# Designing a minibinder against a PIN-family toxin

The target is a putative PIN-family toxin component of a toxin-antitoxin system from Pseudomonadota, possibly a single domain of the protein. Its binding site is mostly helical, with a few loops contributing.

Target sequence: MTVAADGAVVSAPIVIDNNVVLDLLVFADPATALLKEQLAVGRWRWIATRSMRDELAAVLQYPHMQHVMAGRGVDPDQVLAAVEAGAQWLDPAPKASVTCKDKDDQKFIDLAVQHGAMLLSKDKAVLCMRKRLLALGVLAQIAIK

The starting design is a 63-residue minibinder with two helices: QKLSKKTKKFIKKKALEYYQELLEKLDSSSDSGDSAEKKAEREKLKAKIAELEDFLKNFDDDD

Co-folded model of the target and the binder:
Amino acid sequence: MTVAADGAVVSAPIVIDNNVVLDLLVFADPATALLKEQLAVGRWRWIATRSMRDELAAVLQYPHMQHVMAGRGVDPDQVLAAVEAGAQWLDPAPKASVTCKDKDDQKFIDLAVQHGAMLLSKDKAVLCMRKRLLALGVLAQIAIK
Amino acid sequence: QKLSKKTKKFIKKKALEYYQELLEKLDSSSDSGDSAEKKAEREKLKAKIAELEDFLKNFDDDD
Repeated sequence: MTVAADGAVVSAPIVIDNNVVLDLLVFADPATALLKEQLAVGRWRWIATRSMRDELAAVLQYPHMQHVMAGRGVDPDQVLAAVEAGAQWLDPAPKASVTCKDKDDQKFIDLAVQHGAMLLSKDKAVLCMRKRLLALGVLAQIAIK
Repeated sequence: QKLSKKTKKFIKKKALEYYQELLEKLDSSSDSGDSAEKKAEREKLKAKIAELEDFLKNFDDDD
């Protein structure tokens, strides 16, 4: 629980890469167990944009993903509903002063920089920028520790 | 909307892990031995695993 100077409970902003969202909501990856707990108790304000949701929706339609979800008893519509209910939906951020080699990751970096958010990503292209991102107020890491 | 190569790789790694888990569960089932249905499912899983392993072998070079 994060407490502001006036005693109010303040959740910190977090931006979550779609692959981490899948680990959280589809694969139940043990590395996301603490993230799940902390989201449930309001420790994090999960922020996202519509394009991130649309990309996730496309990922859930990919054949291998559908096979795994069916076998695990995971409903793609319920996954999207959980994302829509769990995230705060914001406008796309302007391009940050740093550029990721993987252009599909740029939107997550831009949003995280705009809000000084923690950025969860497993992407090597993002993680190699950790020092530059930290200089912009963004802690980039693979998982909540 | 098209999926990036990195996203496809991630999904295929997770699918491989899942199919390997299913094969292990199938092989640890009942003492009654193999039915024709169980043998057919095993061969389907092995084929999916082999296809994914071959695809990912070409991606393990991070370049």

All structures and changes in binding come from computer prediction, with no laboratory measurement. Replacements are always in the binder, and their contact partners are in the target. Each mutant is built on the incumbent, the best design so far, and compared with it.

## Helix 1 and its neighbours in helix 2

True or false: Y18F+Y19P weakens predicted binding. In helix 1, Y18 rests on target V68, G71 and R72 and hydrogen-bonds to the G71 backbone, while Y19 grazes target H64 and H67.

Result: True, predicted binding is weaker, and the starting design stays. The mutant has no reliable pose, so its contacts cannot be read. Proline may disrupt the helix, and phenylalanine lacks tyrosine's hydroxyl, but their effects cannot be separated.

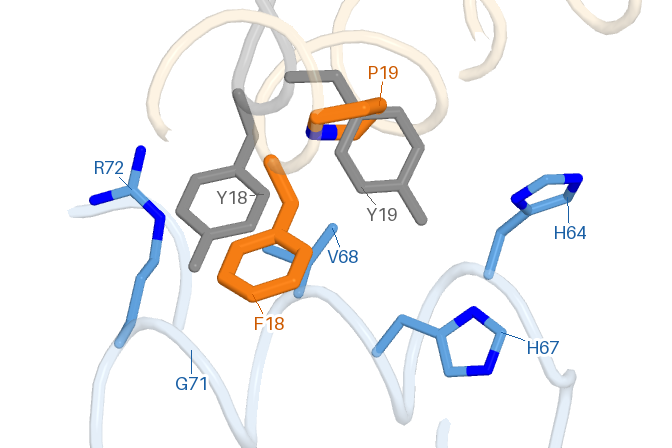
Y18F+Y19P, laid onto the earlier pose near target H64, H67, V68, G71 and R72, with old side chains gray, new ones orange and target residues blue. The close-ups each come from a single predicted structure, whose polar contacts are dashed; the text follows the consensus of the predictions, so the two can differ.

Is it correct that K12I+K48Y outperforms the incumbent? K12 in helix 1 lies against target Y62 and H64, while K48 in helix 2 has no lasting contact.

Result: Correct; it is predicted to bind better, and both replacements carry forward. I12 keeps the contact with target H64, and Y48 hydrogen-bonds to that histidine and leans on H67. Exchanging flexible, positive lysines for neutral side chains may suit this histidine pair, though neither replacement is tested alone.

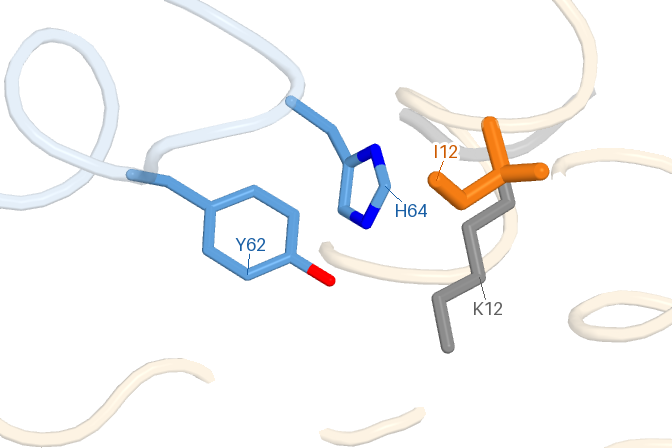
K12I beside target Y62 and H64.

What happens to affinity with A15Q? In the incumbent, this helix 1 alanine only brushes target F27 and V68.

Result: Predicted affinity falls, and A15 stays. Q15 hydrogen-bonds to target H64 and touches V68, but binder Y48 loses its own bond to H64. The long polar side chain may compete for the histidine, so a new hydrogen bond need not be a net gain.

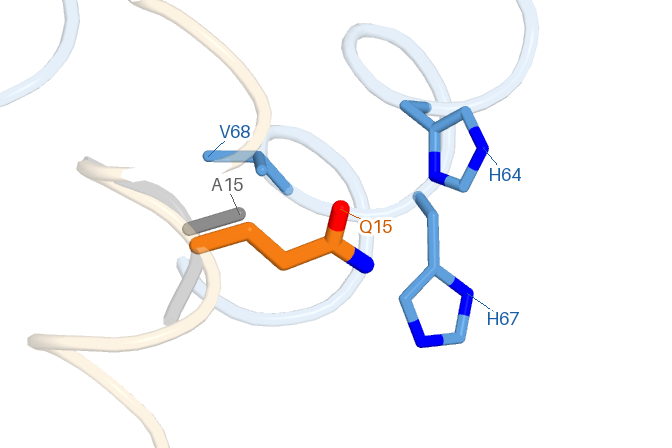
A15Q near target H64, H67 and V68.

True or false: F10M+K14V weakens predicted binding. Both sit in helix 1. F10 covers target N19, L22 and D23. K14 forms salt bridges with target D23 and D29 and lies along F27, close to the like-charged K122.

Result: True, the modelled binding weakens, and the pair is dropped. M10 reaches only target L22, and V14 only F27. Losing the ring's broad contact, the salt bridges or both could account for this.

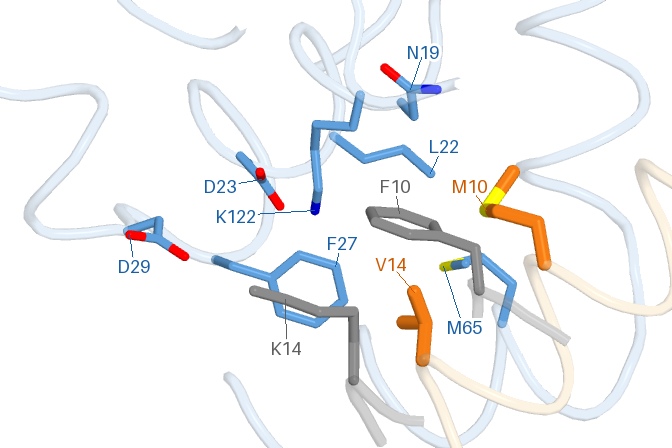
F10M+K14V near target N19, L22, D23, F27, D29 and K122.

Is it correct that Y18K+E51S outperforms the incumbent? Y18 sits against target G71 and R72, hydrogen-bonding to the G71 backbone. E51 in helix 2 skims target H64.

Result: Incorrect; it is predicted to bind far worse and is discarded. K18 contacts target F27 instead, and S51 has no stable partner. A lysine is probably a poor substitute for a ring beside the positive target R72, although E51S may contribute.

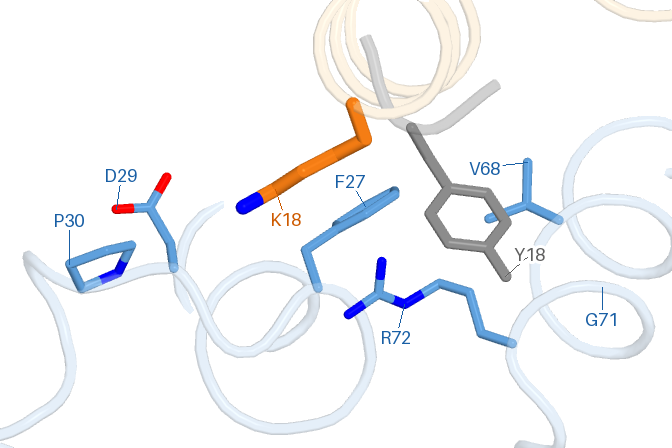
Y18K among target F27, D29, V68, G71 and R72.

## The histidine patch and the adjoining surface

What happens to affinity with F55D? This helix 2 phenylalanine rests against target H64.

Result: Predicted affinity rises sharply, and the mutant becomes the incumbent. D55 hydrogen-bonds to target H64, and binder E51 now presses against it too. With only one replacement, the credit is clear. A short carboxylate plausibly suits the histidine's polar ring better than a bulky hydrophobic group does.

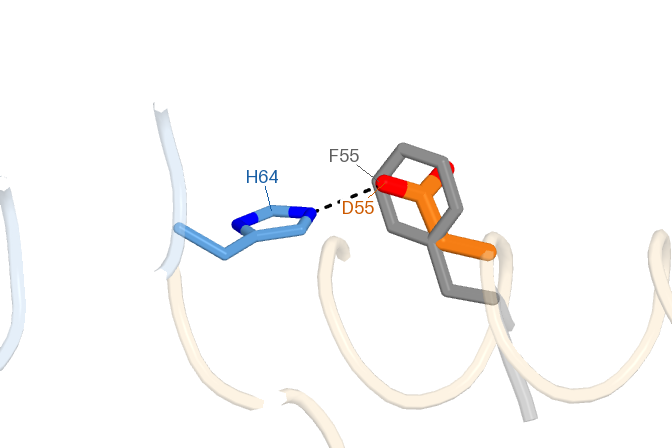
F55D beside target H64.

True or false: L3I+L52F weakens predicted binding. L3, in the N-terminal loop, nestles against target A58, V59 and Y62. L52 in helix 2 touches target H64.

Result: True, predicted binding is much weaker, so the incumbent stays. Both new residues keep the same partners, but binder Y48 loses its hydrogen bond to target H64, and binder A15 and Y18 leave target V68. The larger F52 may crowd the histidine patch, though this pair cannot establish that.

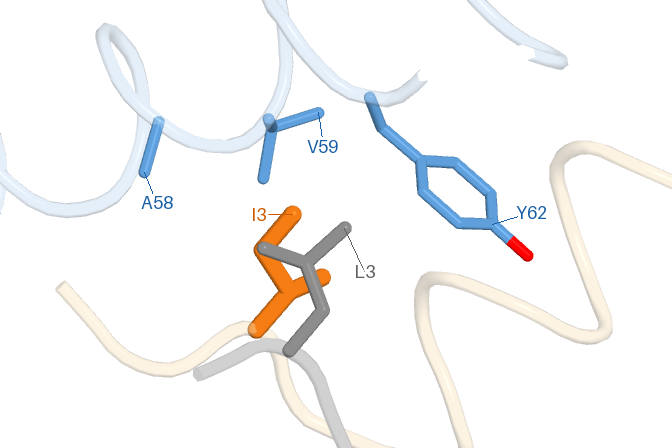
L3I against target A58, V59 and Y62.

Is it correct that F10W+Y48F outperforms the incumbent? F10 now contacts target N19 and L22. Y48 lies against target H64 and H67 and hydrogen-bonds to H64.

Result: Incorrect; it falls far short in the prediction and is not kept. W10 adds a contact with target F27, but F48, lacking the hydroxyl, loses H64 and only grazes H67. That loss, the bulk of tryptophan or both may be responsible.

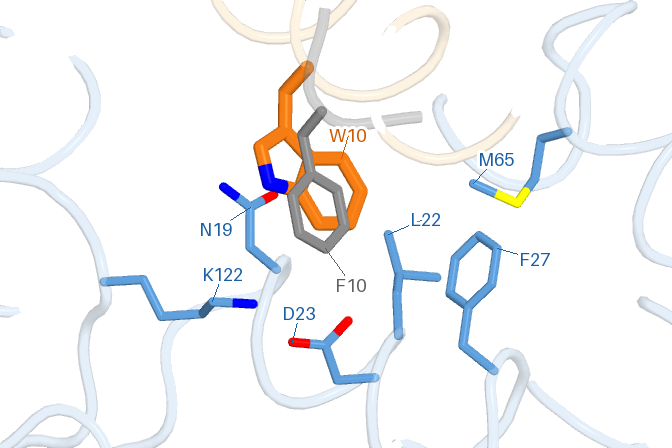
F10W near target N19, L22, D23, F27, M65 and K122.

What happens to affinity with I12L+D55Q? I12 touches target H64, and D55 hydrogen-bonds to it.

Result: Predicted affinity drops steeply, and the incumbent holds. L12 and Q55 make the same kinds of contact, while binder E51 leaves target H64 and binder A15 leaves V68. Aspartate's charge or shorter reach may matter more than the hydrogen bond alone, but the altered branching at position 12 could also count.

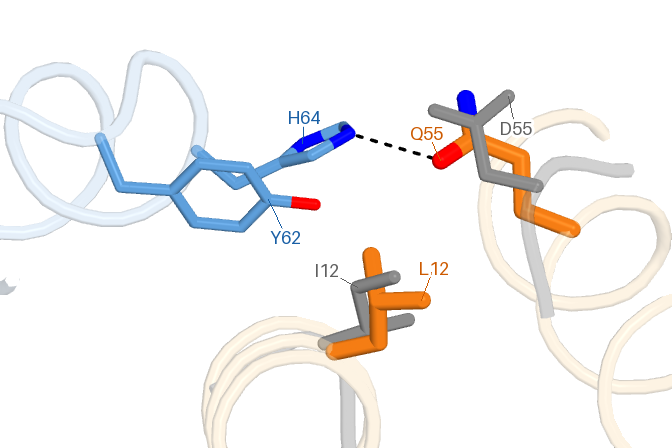
I12L+D55Q near target Y62 and H64.

True or false: L3I+A15P weakens predicted binding. L3 contacts target A58, V59 and Y62, and A15 contacts target V68.

Result: False, predicted binding strengthens, and both replacements carry forward. I3 keeps the same partners, while P15 meets target F27, H64 and V68. Binder S4 gains hydrogen bonds to target E55, although binder K6 loses a salt bridge to target D102. Proline often strains a helix, but its compact, nonpolar ring seems to fit here. L3I also appears in the much poorer L3I+L52F mutant, so the accompanying replacement evidently matters.

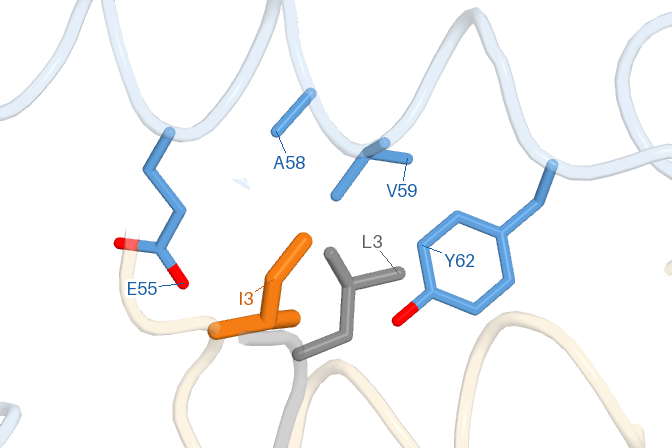
L3I near target E55, A58, V59 and Y62.

## The loops and the ends of the contact face

Is it correct that S35T+A36P outperforms the incumbent? S35 in the connecting loop and A36 in helix 2 make no persistent contact with the target.

Result: Incorrect; predicted performance is on par, and the incumbent stays. Neither new residue engages the target, which probably explains the tolerance.

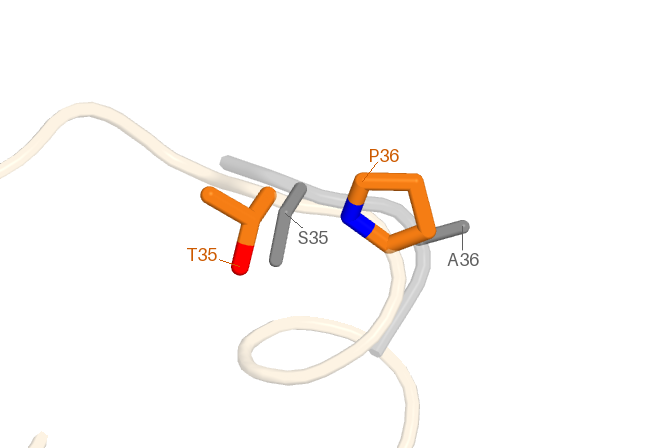
S35T+A36P, with no target residue near enough to draw.

What happens to affinity with K2I+K5R? K2 in the N-terminal loop forms a salt bridge with target D104, which K5 in helix 1 just brushes.

Result: Predicted affinity holds steady, and neither replacement is kept. I2 lies against target D54 and E55, and R5 makes a backbone hydrogen bond with target D104. These gains may offset the lost salt bridge and the contacts that binder Q1 gives up.

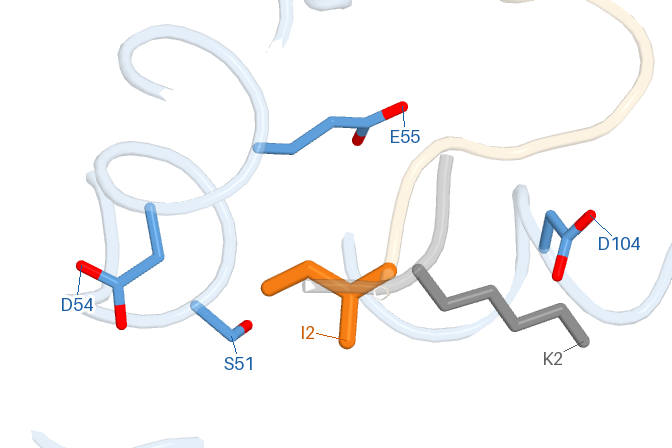
K2I near target S51, D54, E55 and D104.

True or false: K5R+Y19F weakens predicted binding. K5 grazes target D104, while Y19 now rests on target H64 and hydrogen-bonds to it.

Result: False; predicted binding barely shifts, and the incumbent remains. R5 again makes a backbone hydrogen bond with target D104, and F19 settles against target H67 and V68. New packing may compensate for the missing hydroxyl.

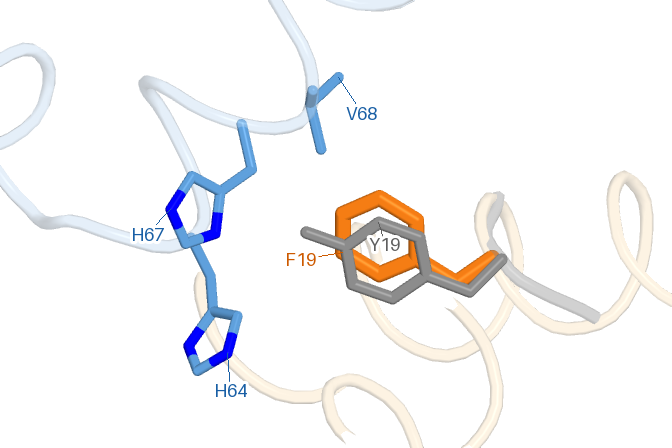
Y19F near target H64, H67 and V68.

## The central face of the helices

Is it correct that P15S+L52A outperforms the incumbent? P15 touches target F27, H64 and V68, and L52 touches target H64.

Result: Incorrect; it is predicted to underperform and is dropped. S15 retains only target H64, which A52 scarcely reaches, and binder S4 loses its hydrogen bonds to target E55. Both side chains shrink, probably leaving too little nonpolar surface around the histidine.

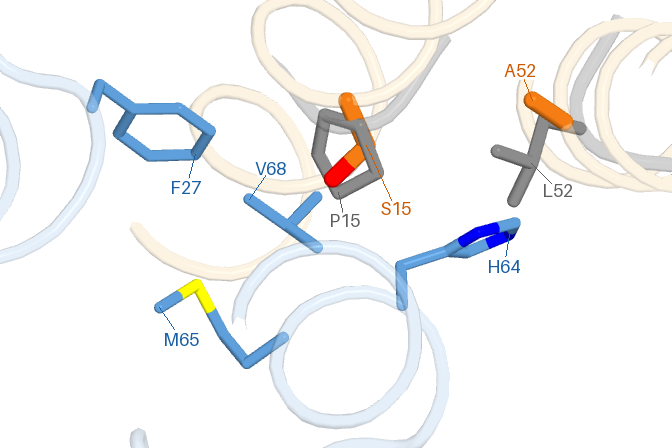
P15S+L52A near target F27, H64, M65 and V68.

What happens to affinity with Y18I+E51L? Y18 lies against target V68 and R72. E51 both leans on target H64 and hydrogen-bonds to it.

Result: Predicted affinity falls, so the incumbent stays. I18 contacts target F27 instead, as K18 does in Y18K+E51S, and L51 finds no lasting partner. Binder Y48 regains a hydrogen bond to target H64 while binder Y19 loses one. The tyrosine's reach, the glutamate's polar tip or both are probably missed.

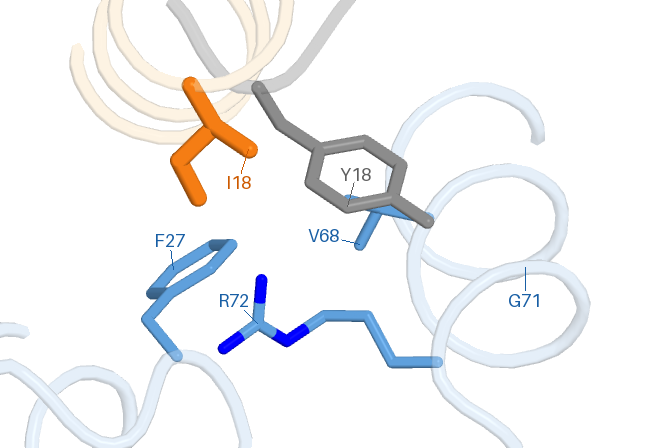
Y18I among target F27, V68, G71 and R72.

True or false: F10I+K14R weakens predicted binding. F10 spans target N19, L22, D23 and F27. K14 forms salt bridges with target D23 and D29 and lies along F27, near K122.

Result: True, the modelled binding is weaker, and the pair is set aside. R14 preserves the lysine's contacts, whereas I10 touches only target N19. Lost aromatic coverage is the likelier cause, though arginine may not be harmless.

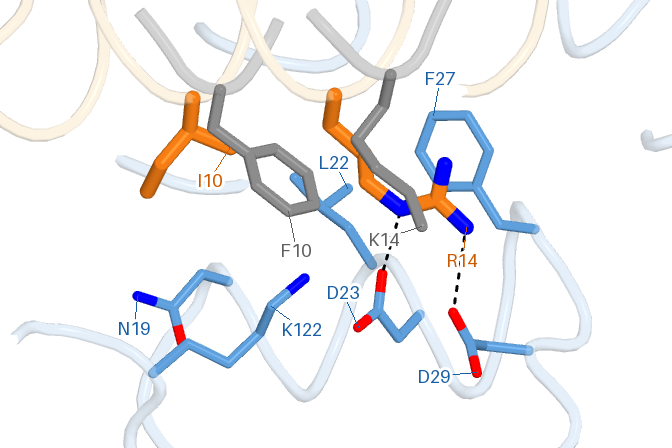
F10I+K14R near target N19, L22, D23, F27, D29 and K122.

Is it correct that I11V+K14Y outperforms the incumbent? I11 in helix 1 sits against target Y62 and M65, and K14 pairs with target D23 and D29 beside F27.

Result: Incorrect; it is expected to bind far worse and is not kept. V11 retains its partners and adds target V59. Y14 touches target L22 and F27 and hydrogen-bonds to D23, K122 and the N19 backbone. These neutral contacts apparently cannot replace the salt bridges, although the smaller valine may share the blame.

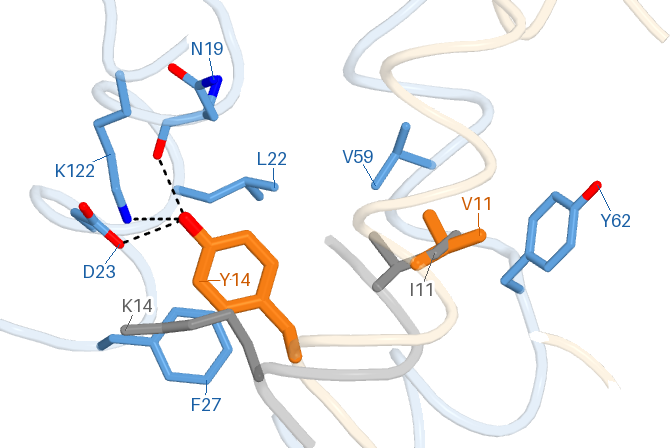
I11V+K14Y near target N19, L22, D23, F27, V59, Y62 and K122.

## What the target asks of a binder

The best design overall carries L3I+K12I+A15P+K48Y+F55D. It is predicted to bind far better than the starting design, with a confidently modelled interface.

Final sequence: QKISKKTKKFIIKKPLEYYQELLEKLDSSSDSGDSAEKKAEREKLKAYIAELEDDLKNFDDDD

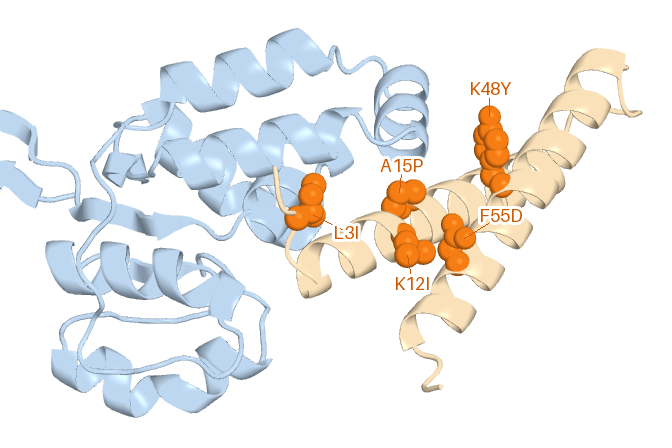
The final complex, with the target pale blue, the binder pale orange and side chains that differ from the start as orange spheres.

Along helix 1, the predictions favor phenylalanine at 10 over target N19, L22, D23 and F27, and isoleucine at 11 against target Y62 and M65. They favor lysine at 14 for target D23 and D29, a compact nonpolar residue at 15, and tyrosine at 18 reaching target V68 and R72. Most of these preferences rest on paired replacements, so they remain inferences.

Around target H64, the predictions favor binder I12, Y48, E51, L52 and D55. Aspartate at 55 has the clearest support, although its hydrogen bond is not among the final model's contacts. In the N-terminal loop, binder I3 covers target A58, V59 and Y62, and binder S4 hydrogen-bonds to target E55. Binder positions 2, 5, 35 and 36 tolerate the replacements tried, as does 19 with phenylalanine.

The predictions argue against removing the charge at 14, giving up the ring at 10 or 18, and placing glutamine at 15. Tryptophan at 10, proline at 19 and phenylalanine at 52 also call for caution, since each appears only in a mutant predicted to bind worse.